# Fitting a helical minibinder to a SnoaL-like domain

A methionine lay on one of the target's strands, offering a flexible, nonpolar side chain at a site that also held aromatic and charged residues. The target was a SnoaL-like domain-containing protein from Hyphomicrobiales, and the binder was a 79-residue minibinder.

Target sequence: MPKFSKKQWITDYLAALSKMAVGDTLSVFLHPQIEQVEFPNALTKQKTTRDLAAMLQGAEAGRKVLQGQSFEIVNYMEDDQNGALAEVIWTGKLAVPIGSLQPGDEMKAHFAWVFEFKEQKIFRQRNYDCFEPF

Starting binder: SSRERLFDEMERLIDRYAERMGGDSGRMFVRVARIMLESLRQYYYANDGRIPEEDLDEFRSSVRLLRRFARSEERQRRR

Computed backbone of the complex, before any changes:
Amino acid sequence: MPKFSKKQWITDYLAALSKMAVGDTLSVFLHPQIEQVEFPNALTKQKTTRDLAAMLQGAEAGRKVLQGQSFEIVNYMEDDQNGALAEVIWTGKLAVPIGSLQPGDEMKAHFAWVFEFKEQKIFRQRNYDCFEPF
Amino acid sequence: SSRERLFDEMERLIDRYAERMGGDSGRMFVRVARIMLESLRQYYYANDGRIPEEDLDEFRSSVRLLRRFARSEERQRRR
């Protein structure tokens, strides 16, 4: 039987996010007791901690702000236990105006996302998001 | 200020680990660590120059884990 791959799991998770996944299509990657921490960034001005329900609500809200998005892994690292980290280039095509950008314009960011796994699901996620100027 | 010294300490930590690693692992580490540091700099400006000590400790821990991850990834690639 194939061994559990943290890298494949994260790759599939980011692919689901790129397709604007919500509900069960998204939650299958996430531990029921997940804690996500988003550090402040250009779009989220205060450190925000989310449980599973809040993450799913955020994915729903994202469909109202974005026409589409993509997550491209450009670096990946893991330990021999439960930890992993991905460097991701994010691109979002806006559905609403943000700053000087208009609907249809693209926003770009560089993410460093740190993961902890439990029971073969993402149990903790820490987001360090650095947006290109807009 | 103590915040400028802290950012200097963080940059020196990143540089020390990258130098010790060298090669592809060092480059991967620097790229990711600088994203984390830039995120913290944006936090600093957004928080009127204040970052809770707890968040600074979390950042330091994340950088140390990043170093461990980069070394582990290099060993796996060399097989």
């Amino acid at each position: 039987m194939p061994k559990f791959s943290k890298k494949q799991w994260i790759t599939d998770y980011l692919a689901a996010l790129s397709k604007m996944a919500v509900g069960d299509t998204l939650s299958v990657f996430l531990h029921p007791q997940i804690e996500q921490v988003e550090f402040p960034n250009a779009l989220t001005k205060q450190k925000t901690t989310r449980d599973l329900a809040a993450m799913l609500q955020g994915a729903e809200a994202g469909r109202k702000v974005l026409q589409g998005q993509s997550f491209e892994i450009v670096n990946y690292m893991e330990d021999d236990q439960n930890g992993a980290l991905a460097e991701v280039i994010w691109t979002g095509k806006l559905a609403v105006p943000i700053g000087s950008l208009q609907p249809g314009d693209e926003m770009k960011a560089h993410f460093a996302w740190v993961f902890e796994f439990k029971e073969q699901k993402i149990f903790r996620q820490r987001n360090y998001d650095c947006f290109e100027p807009f | 200020s103590s915040r400028e010294r802290l950012f200097d300490e963080m940059e020196r930590l990143i540089d020390r680990y990258a130098e010790r690693m060298g090669g592809d692992s060092g480059r991967m580490f620097v790229r990711v660590a600088r994203i984390m540091l830039e995120s913290l700099r944006q936090y600093y400006y957004a928080n009127d120059g204040r970052i809770p000590e707890e968040d600074l400790d979390e950042f330091r821990s994340s950088v140390r884990l990043l170093r461990r991850f980069a070394r582990s990834e290099e060993r796996q690639r060399r097989r």

The binder's second and third helices faced the site. Each candidate was built on, and compared with, the best design so far, called the template. All structures, and all verdicts on whether binding rose, fell or held, were computed rather than measured. Edited residues belong to the binder, and the residues they contact belong to the target.

## 1. I35Y + E38Q

In helix 2, Ile35 packed against the target's Glu87, His110, Phe111 and Ala112, while Glu38 touched Cys130. The pair of edits was predicted to impair binding, and was dropped. Tyr35 reached Cys130 and hydrogen-bonded to His110 but left Phe111 and Ala112. Gln38 kept the Cys130 contact. The ring may have been too bulky for this patch, although the two edits were not separated.

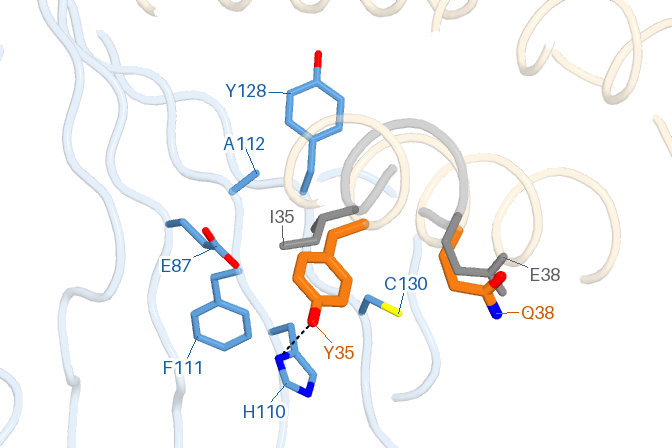
I35Y + E38Q near Glu87, His110, Phe111, Ala112 and Cys130, with old side chains gray, new ones orange and target residues blue. Here and below, any dashes link polar atoms that lie close in one sampled model; only those that persist from model to model count as bonds in the text.

## 2. F69Y

Phe69, in helix 3, lay across the target's Met77, Glu78, Asp79, Gly83, Ala84 and Leu85. F69Y made for a better predicted binder and became the template. Tyr69 kept only Met77 from that set but hydrogen-bonded to the backbone of Tyr76. Elsewhere, the binder's Tyr43 gained the target's Phe39 and Lys47. The new bond and these distant contacts may have outweighed the lost packing.

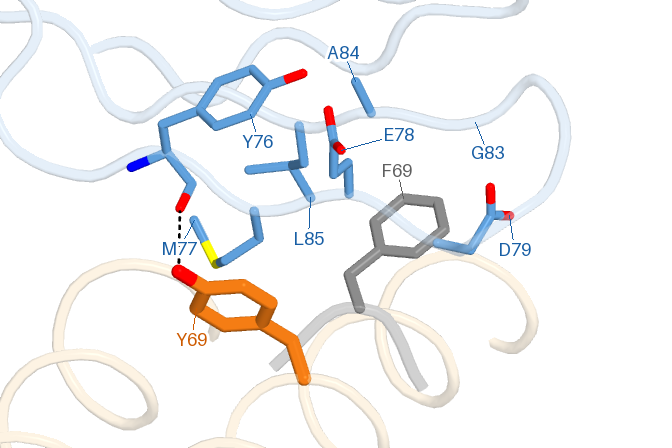
F69Y beside the target's Tyr76, Met77, Asp79 and Leu85.

## 3. Y43W

Tyr43, in helix 2, touched the target's loop residues Phe39, Pro40 and Lys47. The calculations made Y43W a heavy loser, and it was discarded. Trp43 retained Pro40 and hydrogen-bonded to the backbone of Lys45, but lost Phe39 and Lys47. The larger indole probably fitted these loops less well than the tyrosine ring.

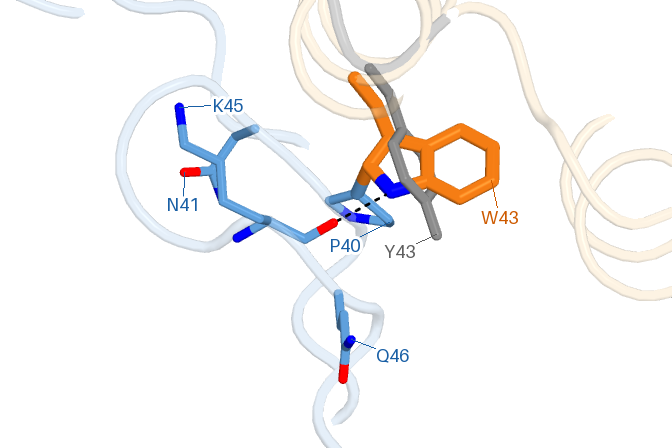
Y43W near the target's Pro40, Asn41 and Lys45, with the old binder laid onto the new pose.

## 4. I35E

Ile35 still rested on the target's Glu87, His110, Phe111 and Ala112. Upon I35E, the complex was predicted to form far less readily, so the template stood. Glu35 lost all that packing and brought its carboxylate close to that of Glu87. Repulsion between like charges was the likely cause, compounded by the cost of stripping water from a charged group.

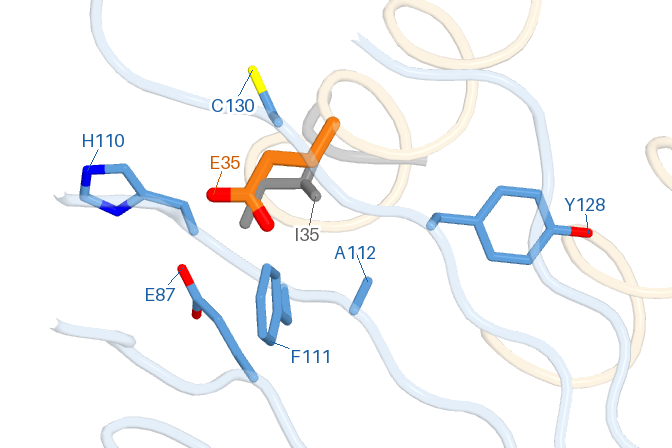
I35E with the target's Glu87, His110, Phe111 and Ala112.

## 5. R31Y + A46P

In helix 2, Arg31 formed a salt bridge with the target's Glu87, and Ala46 touched Pro40. With these edits, the binder's modelled hold loosened greatly, and neither was kept. Tyr31 packed on Glu87 without pairing its charge, Pro46 made no lasting contact, and the binder shifted position. The lost salt bridge or proline's tendency to disrupt helices could each have been responsible.

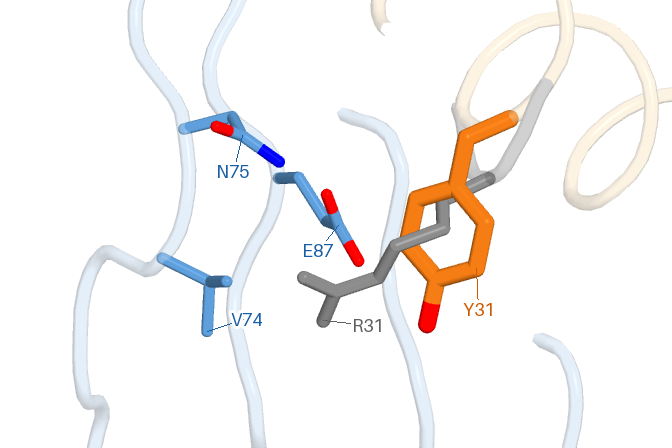
R31Y near the target's Val74, Asn75 and Glu87.

## 6. I35V + Y43F

Ile35 covered the target's patch from Glu87 to Ala112, and Tyr43 met Phe39, Pro40 and Lys47. The double mutant was expected to bind far less avidly than the template, and was set aside. Val35 lost Glu87 while keeping His110, Phe111 and Ala112, and Phe43 retained only Pro40. The loop contacts lost were the same as with Trp43, which cast suspicion on Y43F without clearing I35V.

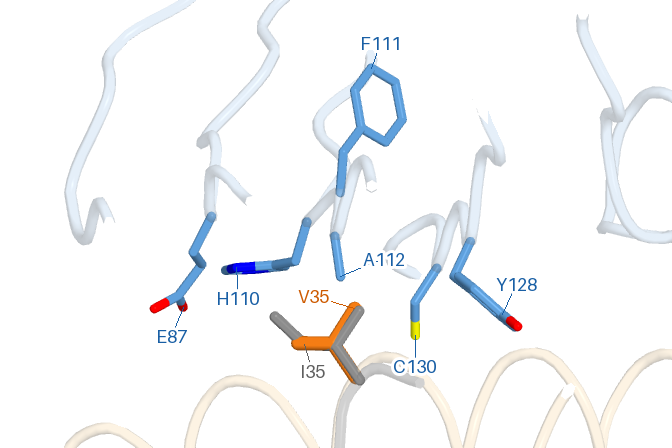
I35V against the target's Glu87, His110, Phe111 and Ala112.

## 7. S25I + S62D

Ser25, in helix 2, had no regular partner, while Ser62, in helix 3, hydrogen-bonded to the target's Arg126. The combination was predicted to improve binding and became the template. Ile25 found no stable contact either. Asp62, however, formed a salt bridge with Arg126, hydrogen-bonded to Tyr128 and packed on Val114 and Tyr128. A carboxylate suits a cation flanked by a hydroxyl donor, making this a plausible source of the gain, though S62D was never tested alone.

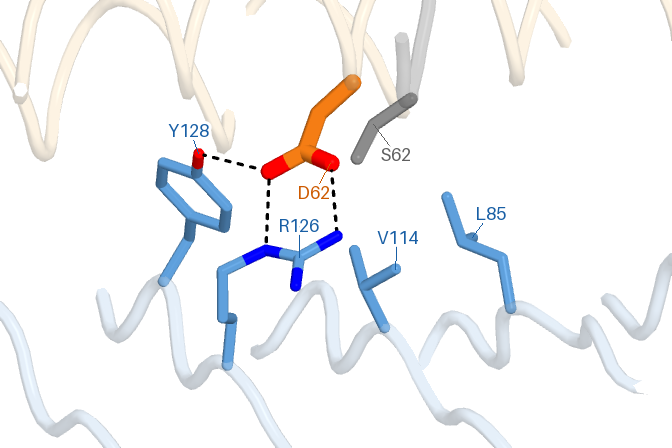
S62D among the target's Val114, Arg126 and Tyr128.

## 8. I35T + E58R

Ile35 retained its usual four partners, and Glu58, in helix 3, packed against the target's Arg126. The edits made for an essentially unchanged predicted binder and were not adopted. Thr35 touched only His110, and Arg58 packed on Arg126 despite their like charges. These contacts did not explain the tolerance, but they cautioned against equating lost packing with lost binding.

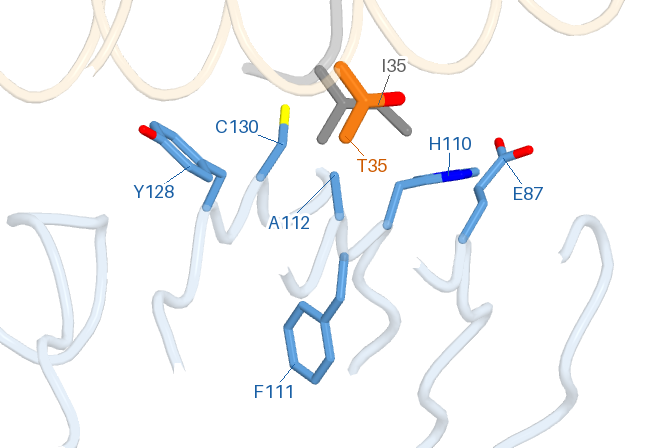
I35T near the target's Glu87, His110, Phe111 and Ala112.

## 9. S39K + Y43M

In helix 2, Ser39 touched the target's Tyr128, and Tyr43 rested on Phe39 and Pro40. This pair was a heavy loser for computed binding, and the template stayed. Lys39 spread over the target's Phe39, Pro40, Tyr128, Asp129 and Cys130, hydrogen-bonding to the backbones of Pro40 and Asp129. Met43 kept both loop partners. The richer contacts did not account for the decline; burying lysine's charge or losing the tyrosine ring might have.

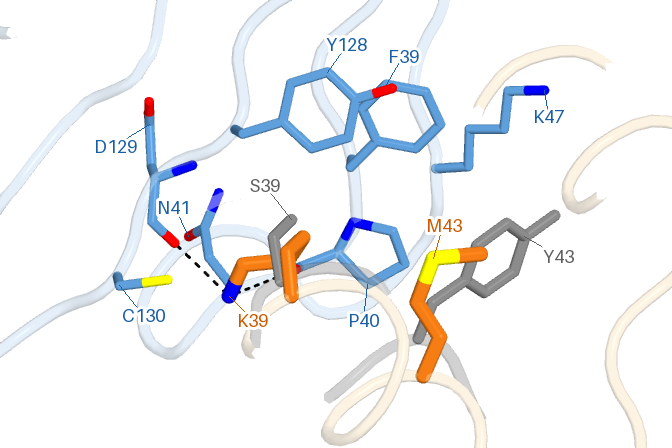
S39K + Y43M beside the target's Phe39, Pro40, Tyr128, Asp129 and Cys130.

## 10. S39N + Y69I

Ser39 again touched only the target's Tyr128. In this template, Tyr69 covered Met77, Glu78, Asp79, Gly83, Ala84 and Leu85 and hydrogen-bonded to the backbone of Ala84. Upon these edits, the complex was predicted to form more readily, and both were carried forward.

Asn39 kept Tyr128 and bonded to the backbones of Pro40 and Asp129, as lysine had, but with a compact, neutral amide. Ile69 preserved the packing without the hydrogen bond, suggesting that nonpolar coverage sufficed there. Either edit could have supplied the gain.

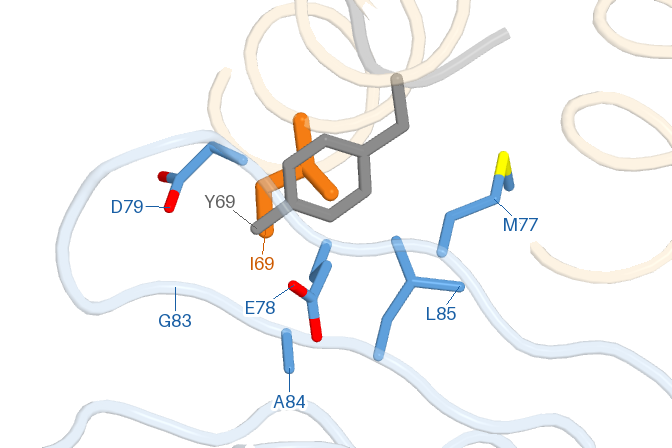
Y69I over the target's Met77, Glu78, Asp79, Gly83, Ala84 and Leu85.

## 11. A70L + E73Q

Ala70 and Glu73, both in helix 3, touched the target's Met77, and Glu73 also hydrogen-bonded to the backbone of Glu78. With these edits, the predicted hold loosened, and they were dropped. Both new residues kept the old contacts, but the binder's Ile35, Leu65 and Ile69 lost Phe111, Val114 and Gly83, respectively. The extra bulk of Leu70 may have disturbed how the helices sat.

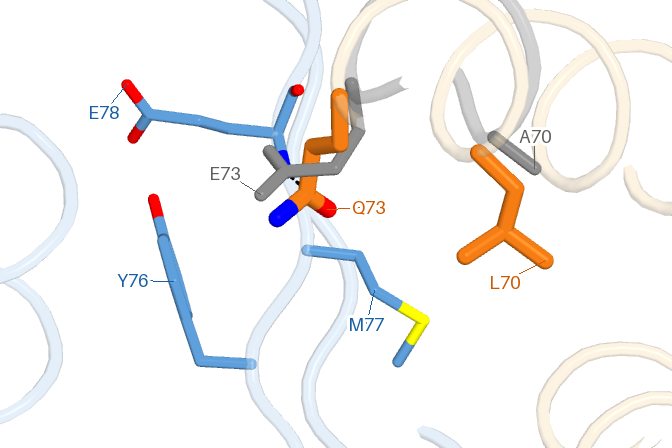
A70L + E73Q beside the target's Tyr76, Met77 and Glu78.

## 12. I25T + L66I

Ile25 by now touched the target's Met77, and Leu66, in helix 3, packed on Leu85. The double mutant was expected to bind more avidly and became the template. Thr25 only grazed Met77, whereas Ile66 reached both Leu85 and Val114. Moving the branch point of the side chain perhaps fitted this hydrophobic pair better, although I25T may have contributed.

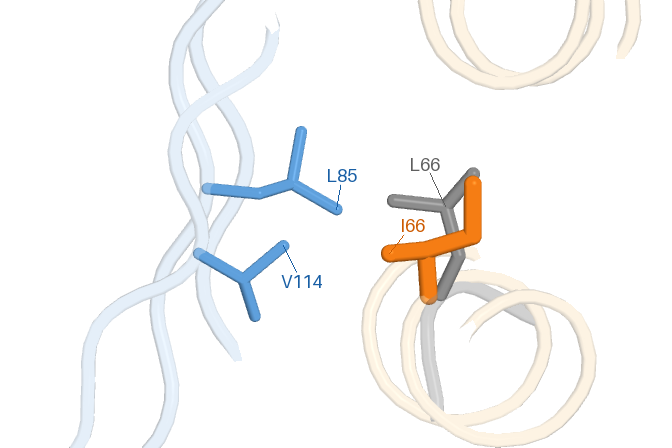
L66I against the target's Leu85 and Val114.

## 13. L65F + E73Q

In helix 3, Leu65 packed on the target's Val114, while Glu73 contacted Met77 and the backbone of Glu78. The edits left predicted binding about the same and were not kept. Phe65 and Gln73 reproduced those contacts. An amide can bond to backbone much as a carboxylate can, and its tolerance here pointed tentatively to A70L as the trouble in candidate 11.

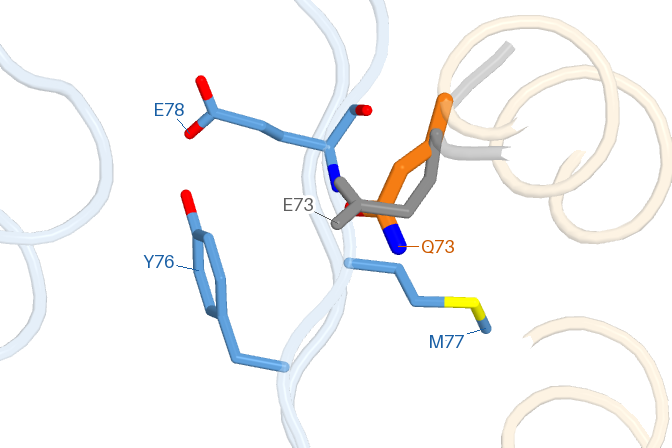
E73Q near the target's Tyr76, Met77 and Glu78.

## 14. L65F

Leu65, whose only partner was the target's Val114, was now edited alone. L65F made for a binder of similar predicted affinity, so the template remained. Phe65 added Glu116 to Val114, but a ring resting on an acidic side chain apparently offered little. The comparison with candidate 13 also implied that E73Q was close to neutral.

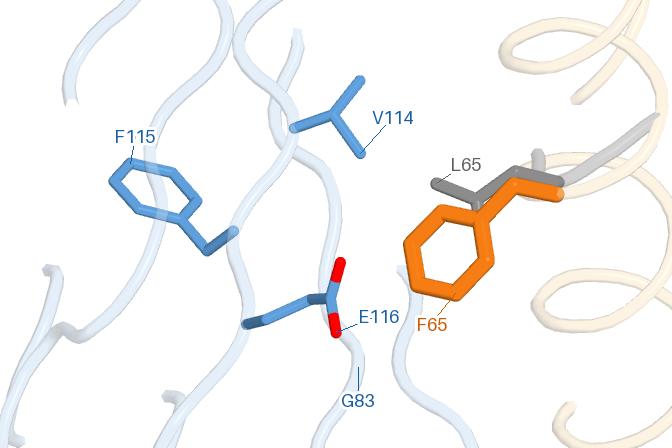
L65F beside the target's Val114, Phe115 and Glu116.

## 15. R67Y

Arg67, in helix 3, had no persistent contact with the target. R67Y was roughly neutral for modelled binding and was not adopted. Tyr67 found no partner either, so the position probably lay outside the interface.

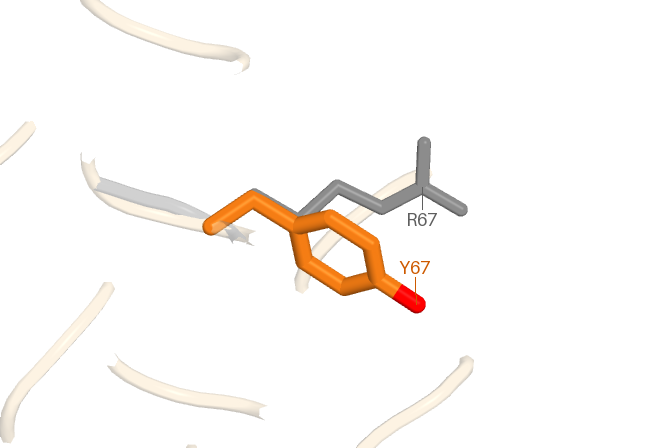
R67Y, with no target residue close enough to be drawn.

## 16. E58D + I66L

Glu58 now formed salt bridges with the target's Lys47 and Arg126 and packed on Phe39 and Arg126. Ile66 touched Leu85 and Val114. Upon these edits, the complex was predicted to form less readily, and the template stood. The shorter Asp58 kept Phe39 and Lys47 but missed Arg126, while Leu66 lost Val114. Since an earlier template had tolerated even arginine at position 58, the reversal at 66 was the more consistent suspect, though it was not isolated.

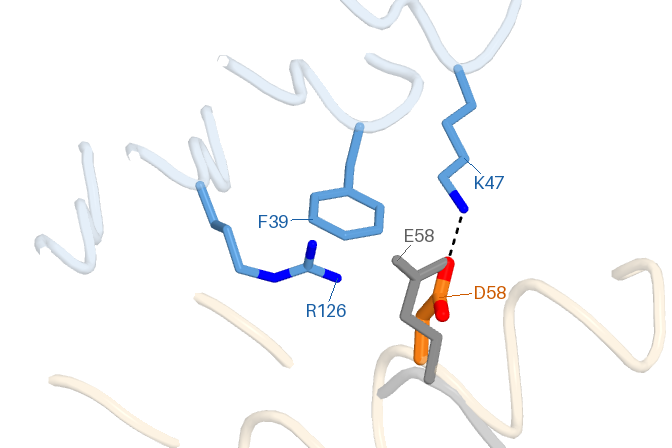
E58D near the target's Phe39, Lys47 and Arg126.

## What the target wants from a binder

The best design was candidate 12, which differed from the start by S25T + S39N + S62D + L66I + F69I. Its predicted binding was far better than that of the start, and its interface was modelled with confidence.

Final binder: SSRERLFDEMERLIDRYAERMGGDTGRMFVRVARIMLENLRQYYYANDGRIPEEDLDEFRSDVRLIRRIARSEERQRRR

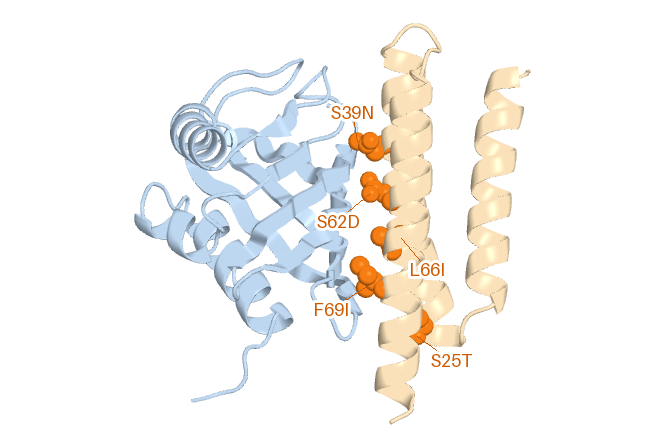
The final complex, with the target pale blue, the binder pale orange and the side chains that differ from the start as orange spheres.

The predictions favored nonpolar side chains over the target's strands: the binder's Ile35 on His110, Phe111 and Ala112, Ile66 on Leu85 and Val114, and Ile69 between Met77 and Leu85. The binder's Met28, never varied, and the small Ala70 also bordered Met77.

Around that core, they favored matched polar groups. The binder's Arg31 paired with Glu87, Asp62 with Arg126 and Tyr128, and Asn39 with the backbones of Pro40 and Asp129. Its Glu58 bridged Lys47 and Arg126 but seemed less essential. Tyrosine was best kept at binder position 43, against Pro40, since every candidate that replaced it fared far worse. Positions 65, 67 and 73 tolerated the changes tried.

The clearest things to avoid in the binder were an acid at 35, next to the target's Glu87, and tryptophan at 43. Tyrosine at 31 or 35, lysine at 39, proline at 46 and leucine at 70 were disfavored only in combinations. Throughout, the predictions appeared to reward suitable size and charge more than added contacts.